Side-chain replacements in an antibody Fv against an actinomycete response regulator

The target was a response regulator transcription factor from Actinomycetes, possibly a single domain of it: MRLLEHVHDRRTRDDAAADRLSGQEAKVVTRVARGWTNNEVAADLNLSLSTVKTHLGRIQDKLSLRNRVEIAAWAWEHGIVR

The starting Fv, with its heavy chain (HC) and light chain (LC) each numbered sequentially, was: VH: QVQLQESGPGLVKPSETLSLTCTVSGGSISNDDDSWGWIRQPPGKGLEWIGSIDANGYADYNPSLKSRVTISVDTSKNQFSLKMNSMTAADTAVYYCARIEFVERRGGEVAYADHFGYWGQGTLVTVSS VL: QSALTQPPSVSGAPGQRVAISCTGSSADIGAANYVHWYQQLPRTAPKLLIYGNNERPSGVPDRFSGSQSGTSASLVITGLQPEDEADYFCQSLDDDTDLLVFGTGTKVTVL

Predicted complex (target, then binder):
């Protein structure tokens, strides 16, 4: 039984989903969705790791996601990254 | 248990650079989970975050101070440091170093890492000619 | 610089209840934003009193409690003691600026 054939159906950006995040949280989500480590995100955004981790925690709370894998999946599903 | 101690000059002339060092004992600054901050308090006034840094040297800064502040870390000495250029009388304050704590969810994911659990005793820096 | 708003002072007699409000923008305080509280006794460094809105570090008595609703947080001291006379500061991370922002501070006076 196959349930996963339409991953790319959601390539159009979902603006309502994107509006649930702050500007900084959206920057973190897009990088995490592309497989970046926390260190890579910190370097690119000029943030400390504690700030990056806090944004990840807030993203998880706002979106009811359990981990960075679910964050990445959410971002692709909602067209945050394409 | 972790202890922090500020060191550096108590008197700085106007337009010169403040240089402070925080020495950490009872714990390691090279821990990836911890970050380290500088906070100041003008006499009789409130608290102002200056900036924070982690063991890998990734720092963030209060936007109002960023143009004249540099924070650095020396993991071999278990120290982190503050440099603040172009000091004025308005920069007279007690300067604290502190450790940023983190809280994990069940399952090990970080919920937040944005509060200060351990503080140094503070050092008064006076800017005067 | 932006700051979280607190009343400049509150007072109470020993044994009474006092409450300290802390308000900010939705970027400062919200459902996913945690508020922390510090006690600063005269001529000493601040000490973490409450973290994560309502958690007490080891050694902090249960007469100190915290809560958060909307864009506001509150610190409550019940059974007020003479040693509670101090300055109290709230603090959060601003989502828009990445500023670790402190409140303006509240002096608690024990009558």
């Amino acid at each position: 039984m196959r349930l996963l054939e339409h991953v790319h159906d959601r390539r159009t950006r979902d603006d309502a989903a994107a509006d649930r995040l702050s500007g900084q949280e959206a920057k973190v989500v897009t990088r995490v969705a592309r497989g970046w480590t926390n260190n890579e995100v910190a370097a690119d955004l000029n943030l400390s790791l504690s700030t990056v981790k806090t944004h990840l925690g807030r993203i998880q709370d706002k979106l009811s996601l359990r981990n960075r894998v679910e964050i990445a999946a959410w971002a692709w599903e909602h067209g945050i990254v394409r | 248990q972790v202890q922090l101690q500020e060191s550096g000059p108590g008197l700085v002339k106007p337009s010169e650079t403040l240089s402070l060092t925080c020495t950490v004992s009872g714990g390691s600054i090279s821990n990836d989970d911890d970050s380290w901050g500088w906070i100041r308090q003008p006499p009789g006034k409130g608290l102002e975050w200056i900036g924070s840094i982690d063991a890998n040297g990734y720092a963030d800064y209060n936007p109002s101070l960023k143009s004249r502040v540099t924070i650095s870390v020396d993991t071999s000495k278990n120290q982190f440091s503050l440099k603040m250029n172009s000091m004025t009388a308005a920069d007279t304050a007690v300067y604290y170093c502190a450790r940023i704590e983190f809280v994990e969810r069940r399952g090990g994911e970080v919920a937040y890492a944005d509060h200060f659990g351990y503080w140094g005793q503070g050092t008064l820096v006076t800017v005067s000619s | 610089q932006s700051a979280l708003t607190q009343p400049p002072s509150v007072s109470g007699a020993p044994g009474q209840r006092v409450a300290i409000s802390c308000t900010g923008s939705s970027a400062d305080i919200g459902a996913a934003n945690y508020v922390h509280w510090y006690q600063q006794l005269p001529r000493t460094a601040p000490k973490l009193l409450i973290y994560g809105n309502n958690e007490r570090p080891s050694g902090v008595p249960d007469r100190f409690s915290g809560s958060q609703s909307g864009t506001s947080a509150s610190l409550v001291i019940t059974g007020l003691q003479p040693e509670d006379e101090a300055d109290y500061f709230c603090q959060s991370l601003d989502d828009d600026t990445d500023l670790l922002v402190f409140g303006t501070g509240t002096k608690v006076t024990v009558l």

Every structure and effect described here was predicted by computer, and none was measured.

Trial 1. LC leucine 93, in CDR-L3, was changed to methionine. The leucine lay against target Thr54 and Arg58, and its backbone hydrogen-bonded to Arg58. The replacement was predicted to improve binding and became the baseline. Methionine kept these contacts and also reached target Thr51, so its longer, more flexible side chain probably covered this helical surface more fully.

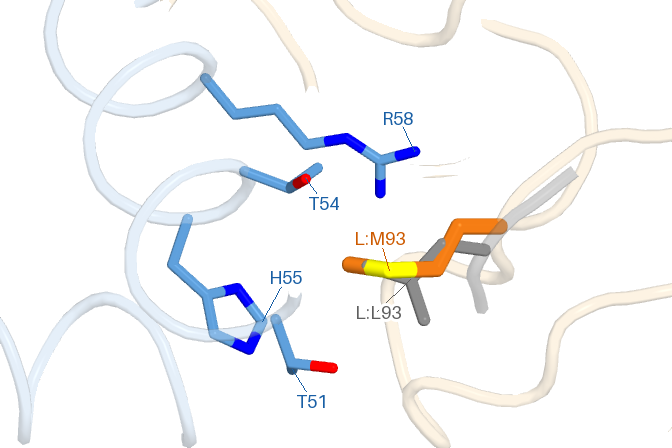
LC leucine 93 (gray) to methionine (orange), with target Thr51, Thr54, His55 and Arg58 (blue). Only one of the repeated predictions is pictured each time, with dashes for its possible hydrogen bonds; only those that persist from model to model count as bonds in the text.

Trial 2. HC aspartate 114, in CDR-H3, touched target Thr54 and formed a salt bridge with Arg58. It was changed to leucine. The modelled interface deteriorated sharply, and aspartate was retained. Leucine rested on target Ser50 and Thr54 but could not pair with the arginine, and CDR-H2 lost contacts with target Asn39 and Leu49. A hydrophobic group seemed to suit this polar site poorly.

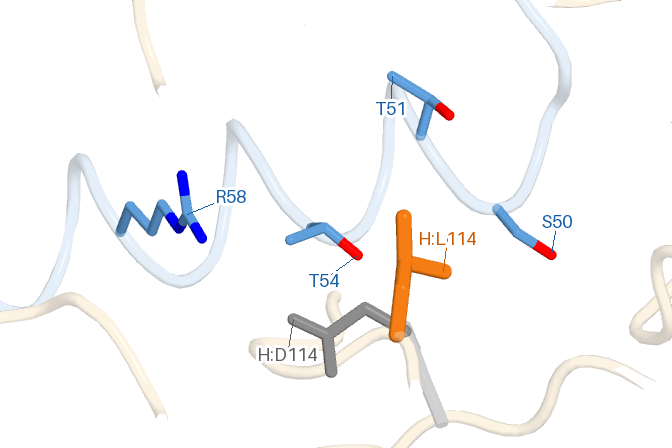
HC aspartate 114 to leucine, with target Ser50, Thr51, Thr54 and Arg58.

Trial 3. HC alanine 113, in CDR-H3, was changed to glycine. The alanine sat against target Ser50 and made a backbone hydrogen bond to Thr54. This was expected to hurt binding badly, and the baseline stood. No reliable placement of the complex emerged, so the cause was uncertain. Removing the methyl group may have both cost packing and loosened the loop.

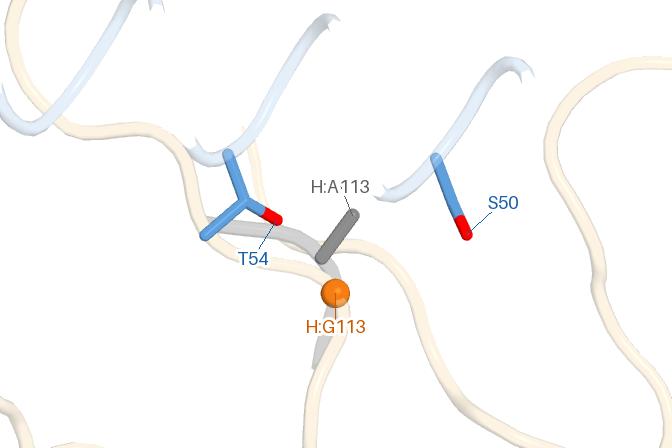
HC alanine 113 to glycine, with target Ser50 and Thr54.

Trial 4. HC aspartate 33, in CDR-H1, formed a salt bridge with target Lys53 and was changed to leucine. The replacement was predicted to be strongly deleterious and was discarded. The variant could not be positioned on the target with confidence. Leucine resembles aspartate in shape but has no charge, which suggested that the ion pair helped anchor the Fv.

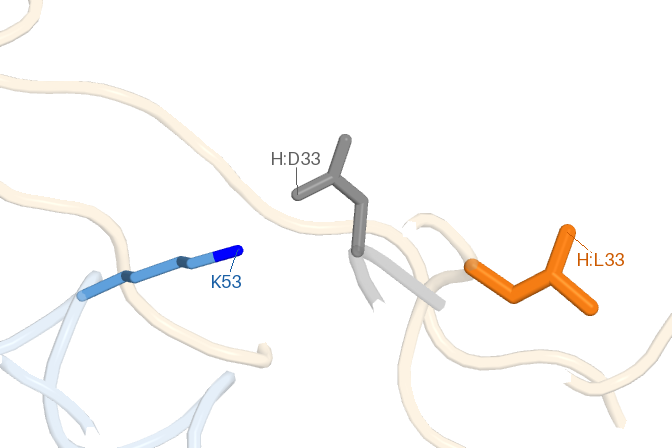
HC aspartate 33 to leucine, with the variant laid onto the earlier pose beside target Lys53.

Trial 5. HC aspartate 54, in CDR-H2, was changed to serine. The aspartate touched target Leu49 and hydrogen-bonded to its backbone. The predicted effect was neutral, and aspartate stayed. Serine reproduced both interactions, implying that a small polar group sufficed. HC Asp114 also lost its salt bridge to target Arg58 in this model, so that bridge alone might not account for trial 2.

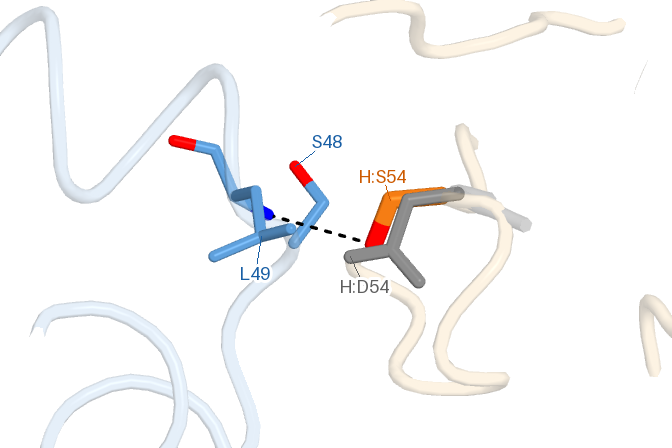
HC aspartate 54 to serine, with target Ser48 and Leu49.

Trial 6. LC aspartate 95, in CDR-L3, was changed to glutamate. The aspartate formed salt bridges with target Arg58 and Lys62, lay near the like-charged Glu25, and met Ser22 through packing and a backbone hydrogen bond. Glutamate was predicted to boost binding and was carried forward. It gave up the Arg58 bridge and kept everything else, including the proximity to Glu25. Its extra length may have eased pairing with Lys62, but the contacts did not explain the gain.

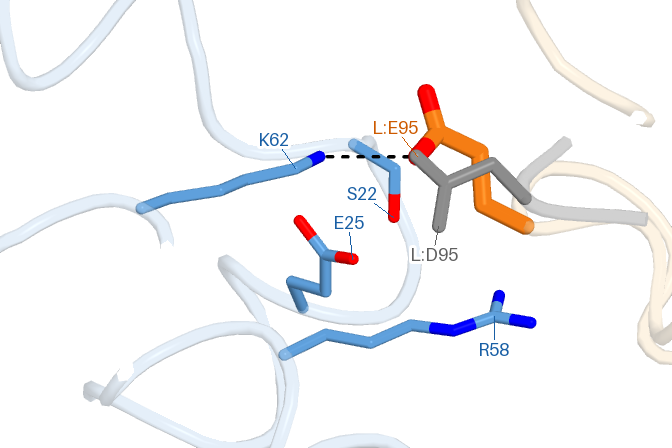
LC aspartate 95 to glutamate, with target Ser22, Glu25, Arg58 and Lys62.

Trial 7. HC tyrosine 58, in CDR-H2, lay across target Asn39, Ala42 and Ala43. It was changed to asparagine. The modelled interface improved, and this design became the baseline. Asparagine still touched Ala42 and now hydrogen-bonded to Asn39, while nearby HC Asn56 settled against the same target residue. A compact amide apparently matched this patch better than a broad ring.

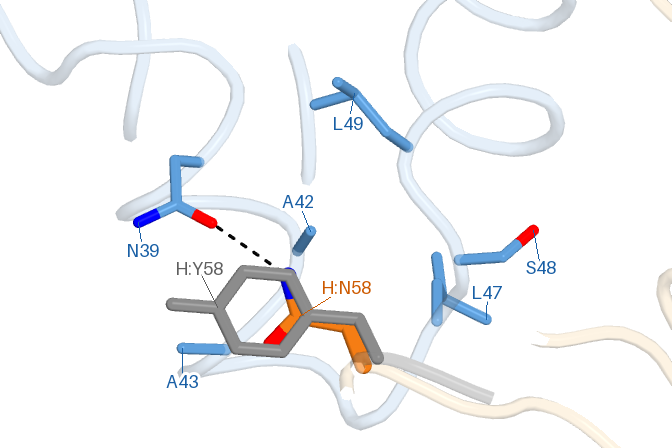
HC tyrosine 58 to asparagine, with target Asn39, Ala42, Ala43 and Leu47 to Leu49.

Trial 8. HC aspartate 114, which still contacted target Thr54 and paired with Arg58, was changed to leucine in the updated baseline. The replacement was predicted to diminish binding greatly and was not kept. Leucine touched only target Ser50, and HC Asp54, Asn56 and Arg105 each lost contact with part of the target. As in trial 2, the disturbance seemed to spread beyond the missing charge.

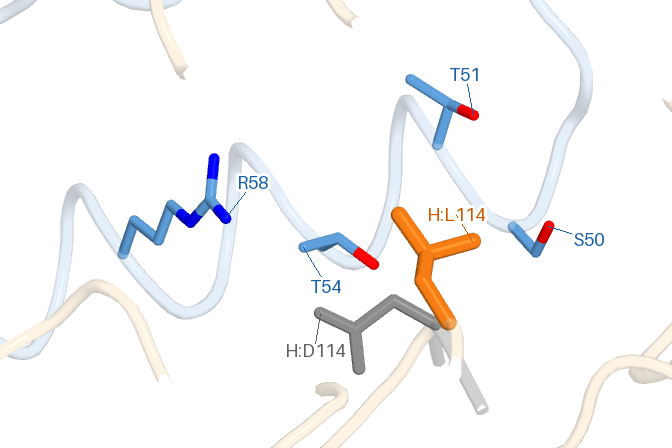
HC aspartate 114 to leucine in the updated baseline, with target Ser50, Thr51, Thr54 and Arg58.

Trial 9. LC aspartate 98, in CDR-L3, was changed to tryptophan. The aspartate hydrogen-bonded to target Gln24 and His55 and nestled against Gln24 and Thr51. A large loss of binding was predicted, so aspartate remained. Tryptophan leaned on His55 and Arg58 without those hydrogen bonds, and the Fv shifted, separating HC Asn56 and Asn58 from target Asn39. The indole was probably too bulky for this polar site.

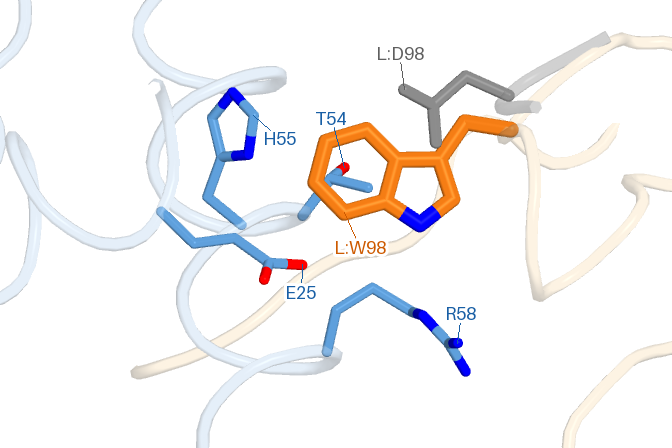
LC aspartate 98 to tryptophan, with the old binder laid onto the new pose near target Glu25, Thr54, His55 and Arg58.

Trial 10. HC aspartate 54, the partner of target Leu49 and its backbone, was changed to glycine. This was predicted to impair binding, and the baseline was unchanged. Glycine made no stable contact, and the hydrogen bond from HC Asn58 to target Asn39 and the salt bridge from HC Asp114 to target Arg58 disappeared. Since serine had been tolerated, the position seemed to need a hydrogen-bonding side chain more than a charge.

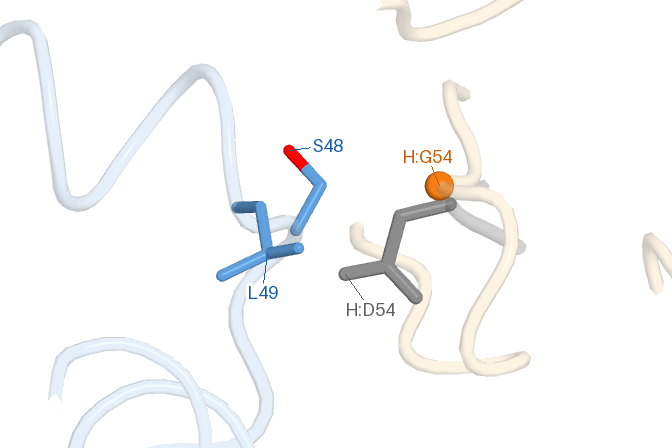
HC aspartate 54 to glycine, with target Ser48 and Leu49.

Trial 11. LC asparagine 33, in CDR-L1, only grazed target Arg58. It was changed to histidine. The replacement was expected to help binding and joined the baseline. Histidine made firmer contact with Arg58, and LC Asp98 came to rest against target Leu47. The flat imidazole ring plausibly offered the arginine more surface than the smaller amide had.

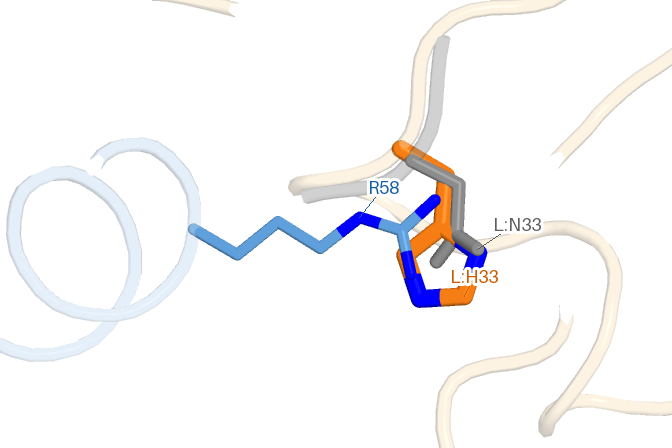
LC asparagine 33 to histidine, with target Arg58.

Trial 12. HC alanine 113, which touched target Ser50 and bonded to Thr54 through its backbone, was changed to glutamate. The modelled interface deteriorated severely, and alanine was kept. Glutamate contacted Thr54 and formed a salt bridge with Arg58, but the backbone hydrogen bond was gone, as were bonds from HC Ser35 to target Ser50 and from HC Arg105 and Glu109 to target Gln60. Together with trial 3, this suggested a close fit that needed a small side chain.

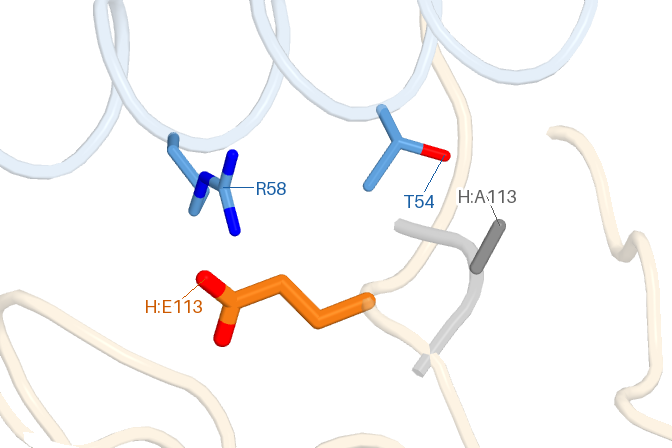
HC alanine 113 to glutamate, with the old binder laid onto the new pose near target Thr54 and Arg58.

Trial 13. HC arginine 105, in CDR-H3, was changed to lysine. The arginine formed a salt bridge with target Asp61 and hydrogen-bonded to Gln60 and the backbone of Gly57. Predicted binding was essentially unchanged, and arginine stayed. Lysine made the same interactions, so either long, positively charged side chain appeared adequate.

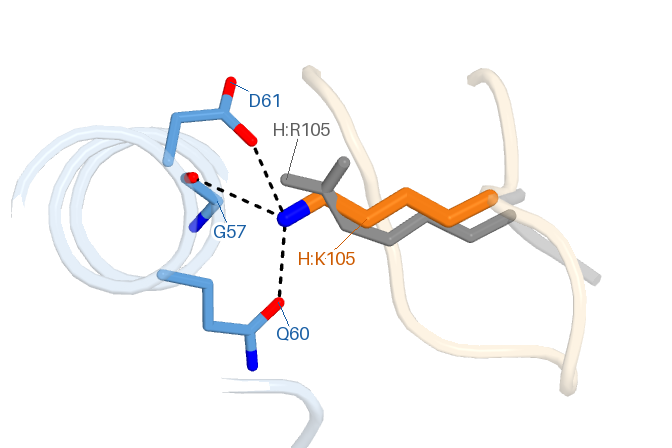
HC arginine 105 to lysine, with target Gly57, Gln60 and Asp61.

Trial 14. HC asparagine 58 hydrogen-bonded to target Asn39 and touched Ala42. It was changed to phenylalanine. The replacement was predicted to be deleterious and was set aside. The ring covered Ala42 and Ala43 but could not bond to Asn39, and HC Asn56 no longer lay against that residue. Both aromatic residues had thus fared worse than asparagine, suggesting that the polar pairing outweighed coverage of the alanines.

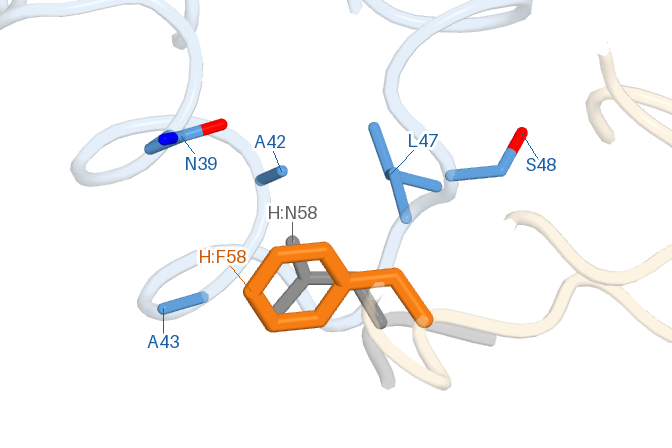
HC asparagine 58 to phenylalanine, with target Asn39, Ala42, Ala43, Leu47 and Ser48.

Trial 15. HC valine 110, in CDR-H3, rested on target Lys53 and was changed to threonine. The modelled interface was about as good as before, and valine was retained. Threonine, which has nearly the same branched shape, met Lys53 in the same way. Its hydroxyl seemed to bring neither benefit nor cost.

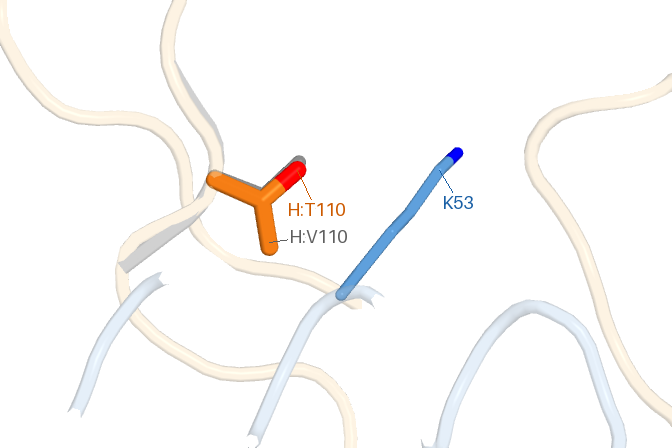
HC valine 110 to threonine, with target Lys53.

Trial 16. HC aspartate 32, in CDR-H1, was changed to asparagine. The aspartate only brushed target Leu49 and Lys53. No appreciable change in binding was predicted, and the baseline stood. Asparagine had no persistent contact with the target. Unlike neighbouring HC Asp33, this acid appeared to be peripheral.

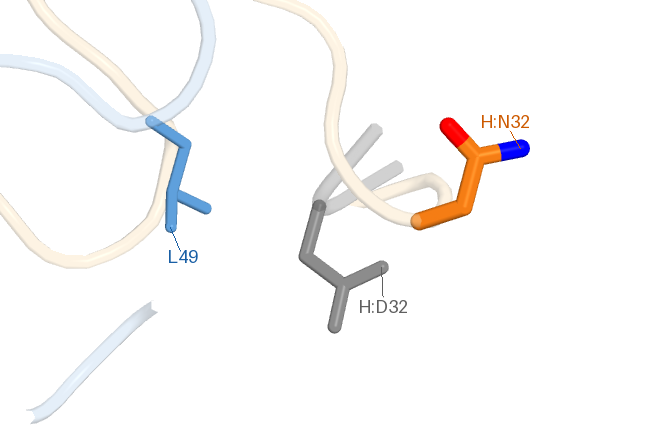
HC aspartate 32 to asparagine, with target Leu49.

Trial 17. HC aspartate 60, in CDR-H2, touched target Leu47 and hydrogen-bonded to Thr51 and to the side chain and backbone of Ser48. It was changed to asparagine. The replacement was predicted to be neutral and was not adopted. The amide preserved all these contacts, suggesting that hydrogen-bond geometry mattered more here than charge.

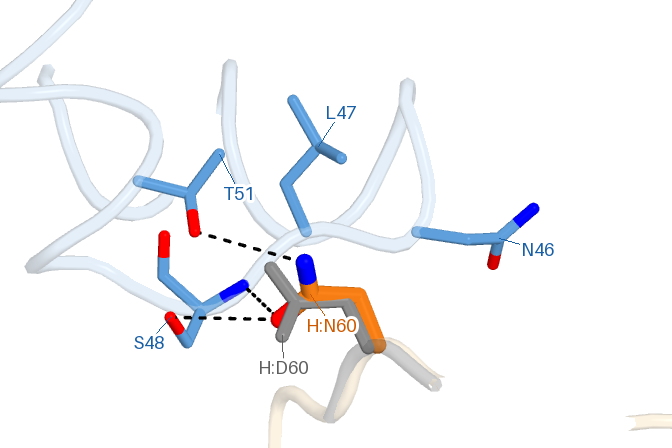
HC aspartate 60 to asparagine, with target Asn46, Leu47, Ser48 and Thr51.

The best design was the baseline reached in trial 11. It combined LC leucine 93 to methionine, LC aspartate 95 to glutamate, HC tyrosine 58 to asparagine and LC asparagine 33 to histidine. Its interface was modelled with confidence, and it was predicted to bind far better than the starting Fv.

Its sequence was: VH: QVQLQESGPGLVKPSETLSLTCTVSGGSISNDDDSWGWIRQPPGKGLEWIGSIDANGNADYNPSLKSRVTISVDTSKNQFSLKMNSMTAADTAVYYCARIEFVERRGGEVAYADHFGYWGQGTLVTVSS VL: QSALTQPPSVSGAPGQRVAISCTGSSADIGAAHYVHWYQQLPRTAPKLLIYGNNERPSGVPDRFSGSQSGTSASLVITGLQPEDEADYFCQSMDEDTDLLVFGTGTKVTVL

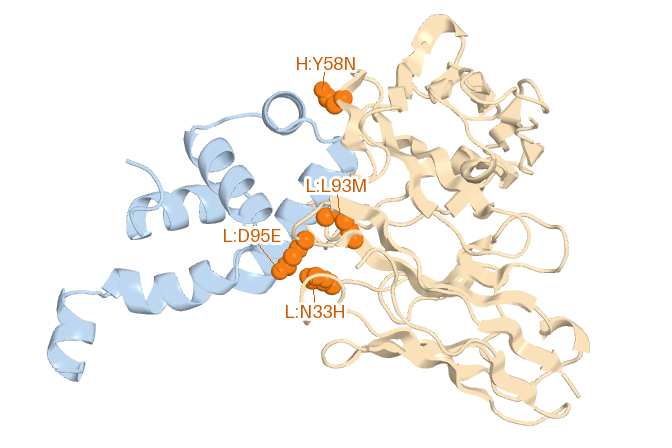
The final complex, with the target in pale blue, the binder in pale orange and the side chains that differed from the start as orange spheres.

Overall, the predictions favored a largely polar binder with closely fitted side chains. They called for acids at HC 33, facing target Lys53, and HC 114, facing Arg58, although leucine was the only alternative tried at either. Alanine was preferred at HC 113, against target Ser50 and Thr54, and aspartate at LC 98, against Gln24 and His55. Around target Arg58 and Lys62, somewhat larger residues were favored: methionine at LC 93, histidine at LC 33 and glutamate at LC 95.

In CDR-H2, the models favored small hydrogen-bonding groups: aspartate or serine at HC 54 for the backbone of target Leu49, asparagine at HC 58 for Asn39, and aspartate or asparagine at HC 60 for Ser48 and Thr51. Arginine or lysine at HC 105 served target Asp61, and valine or threonine at HC 110 served Lys53. The predictions argued against leucine in place of the paired acids, aromatic rings at HC 58, tryptophan at LC 98, glycine at HC 54 or 113, and glutamate at HC 113, even though it added a salt bridge.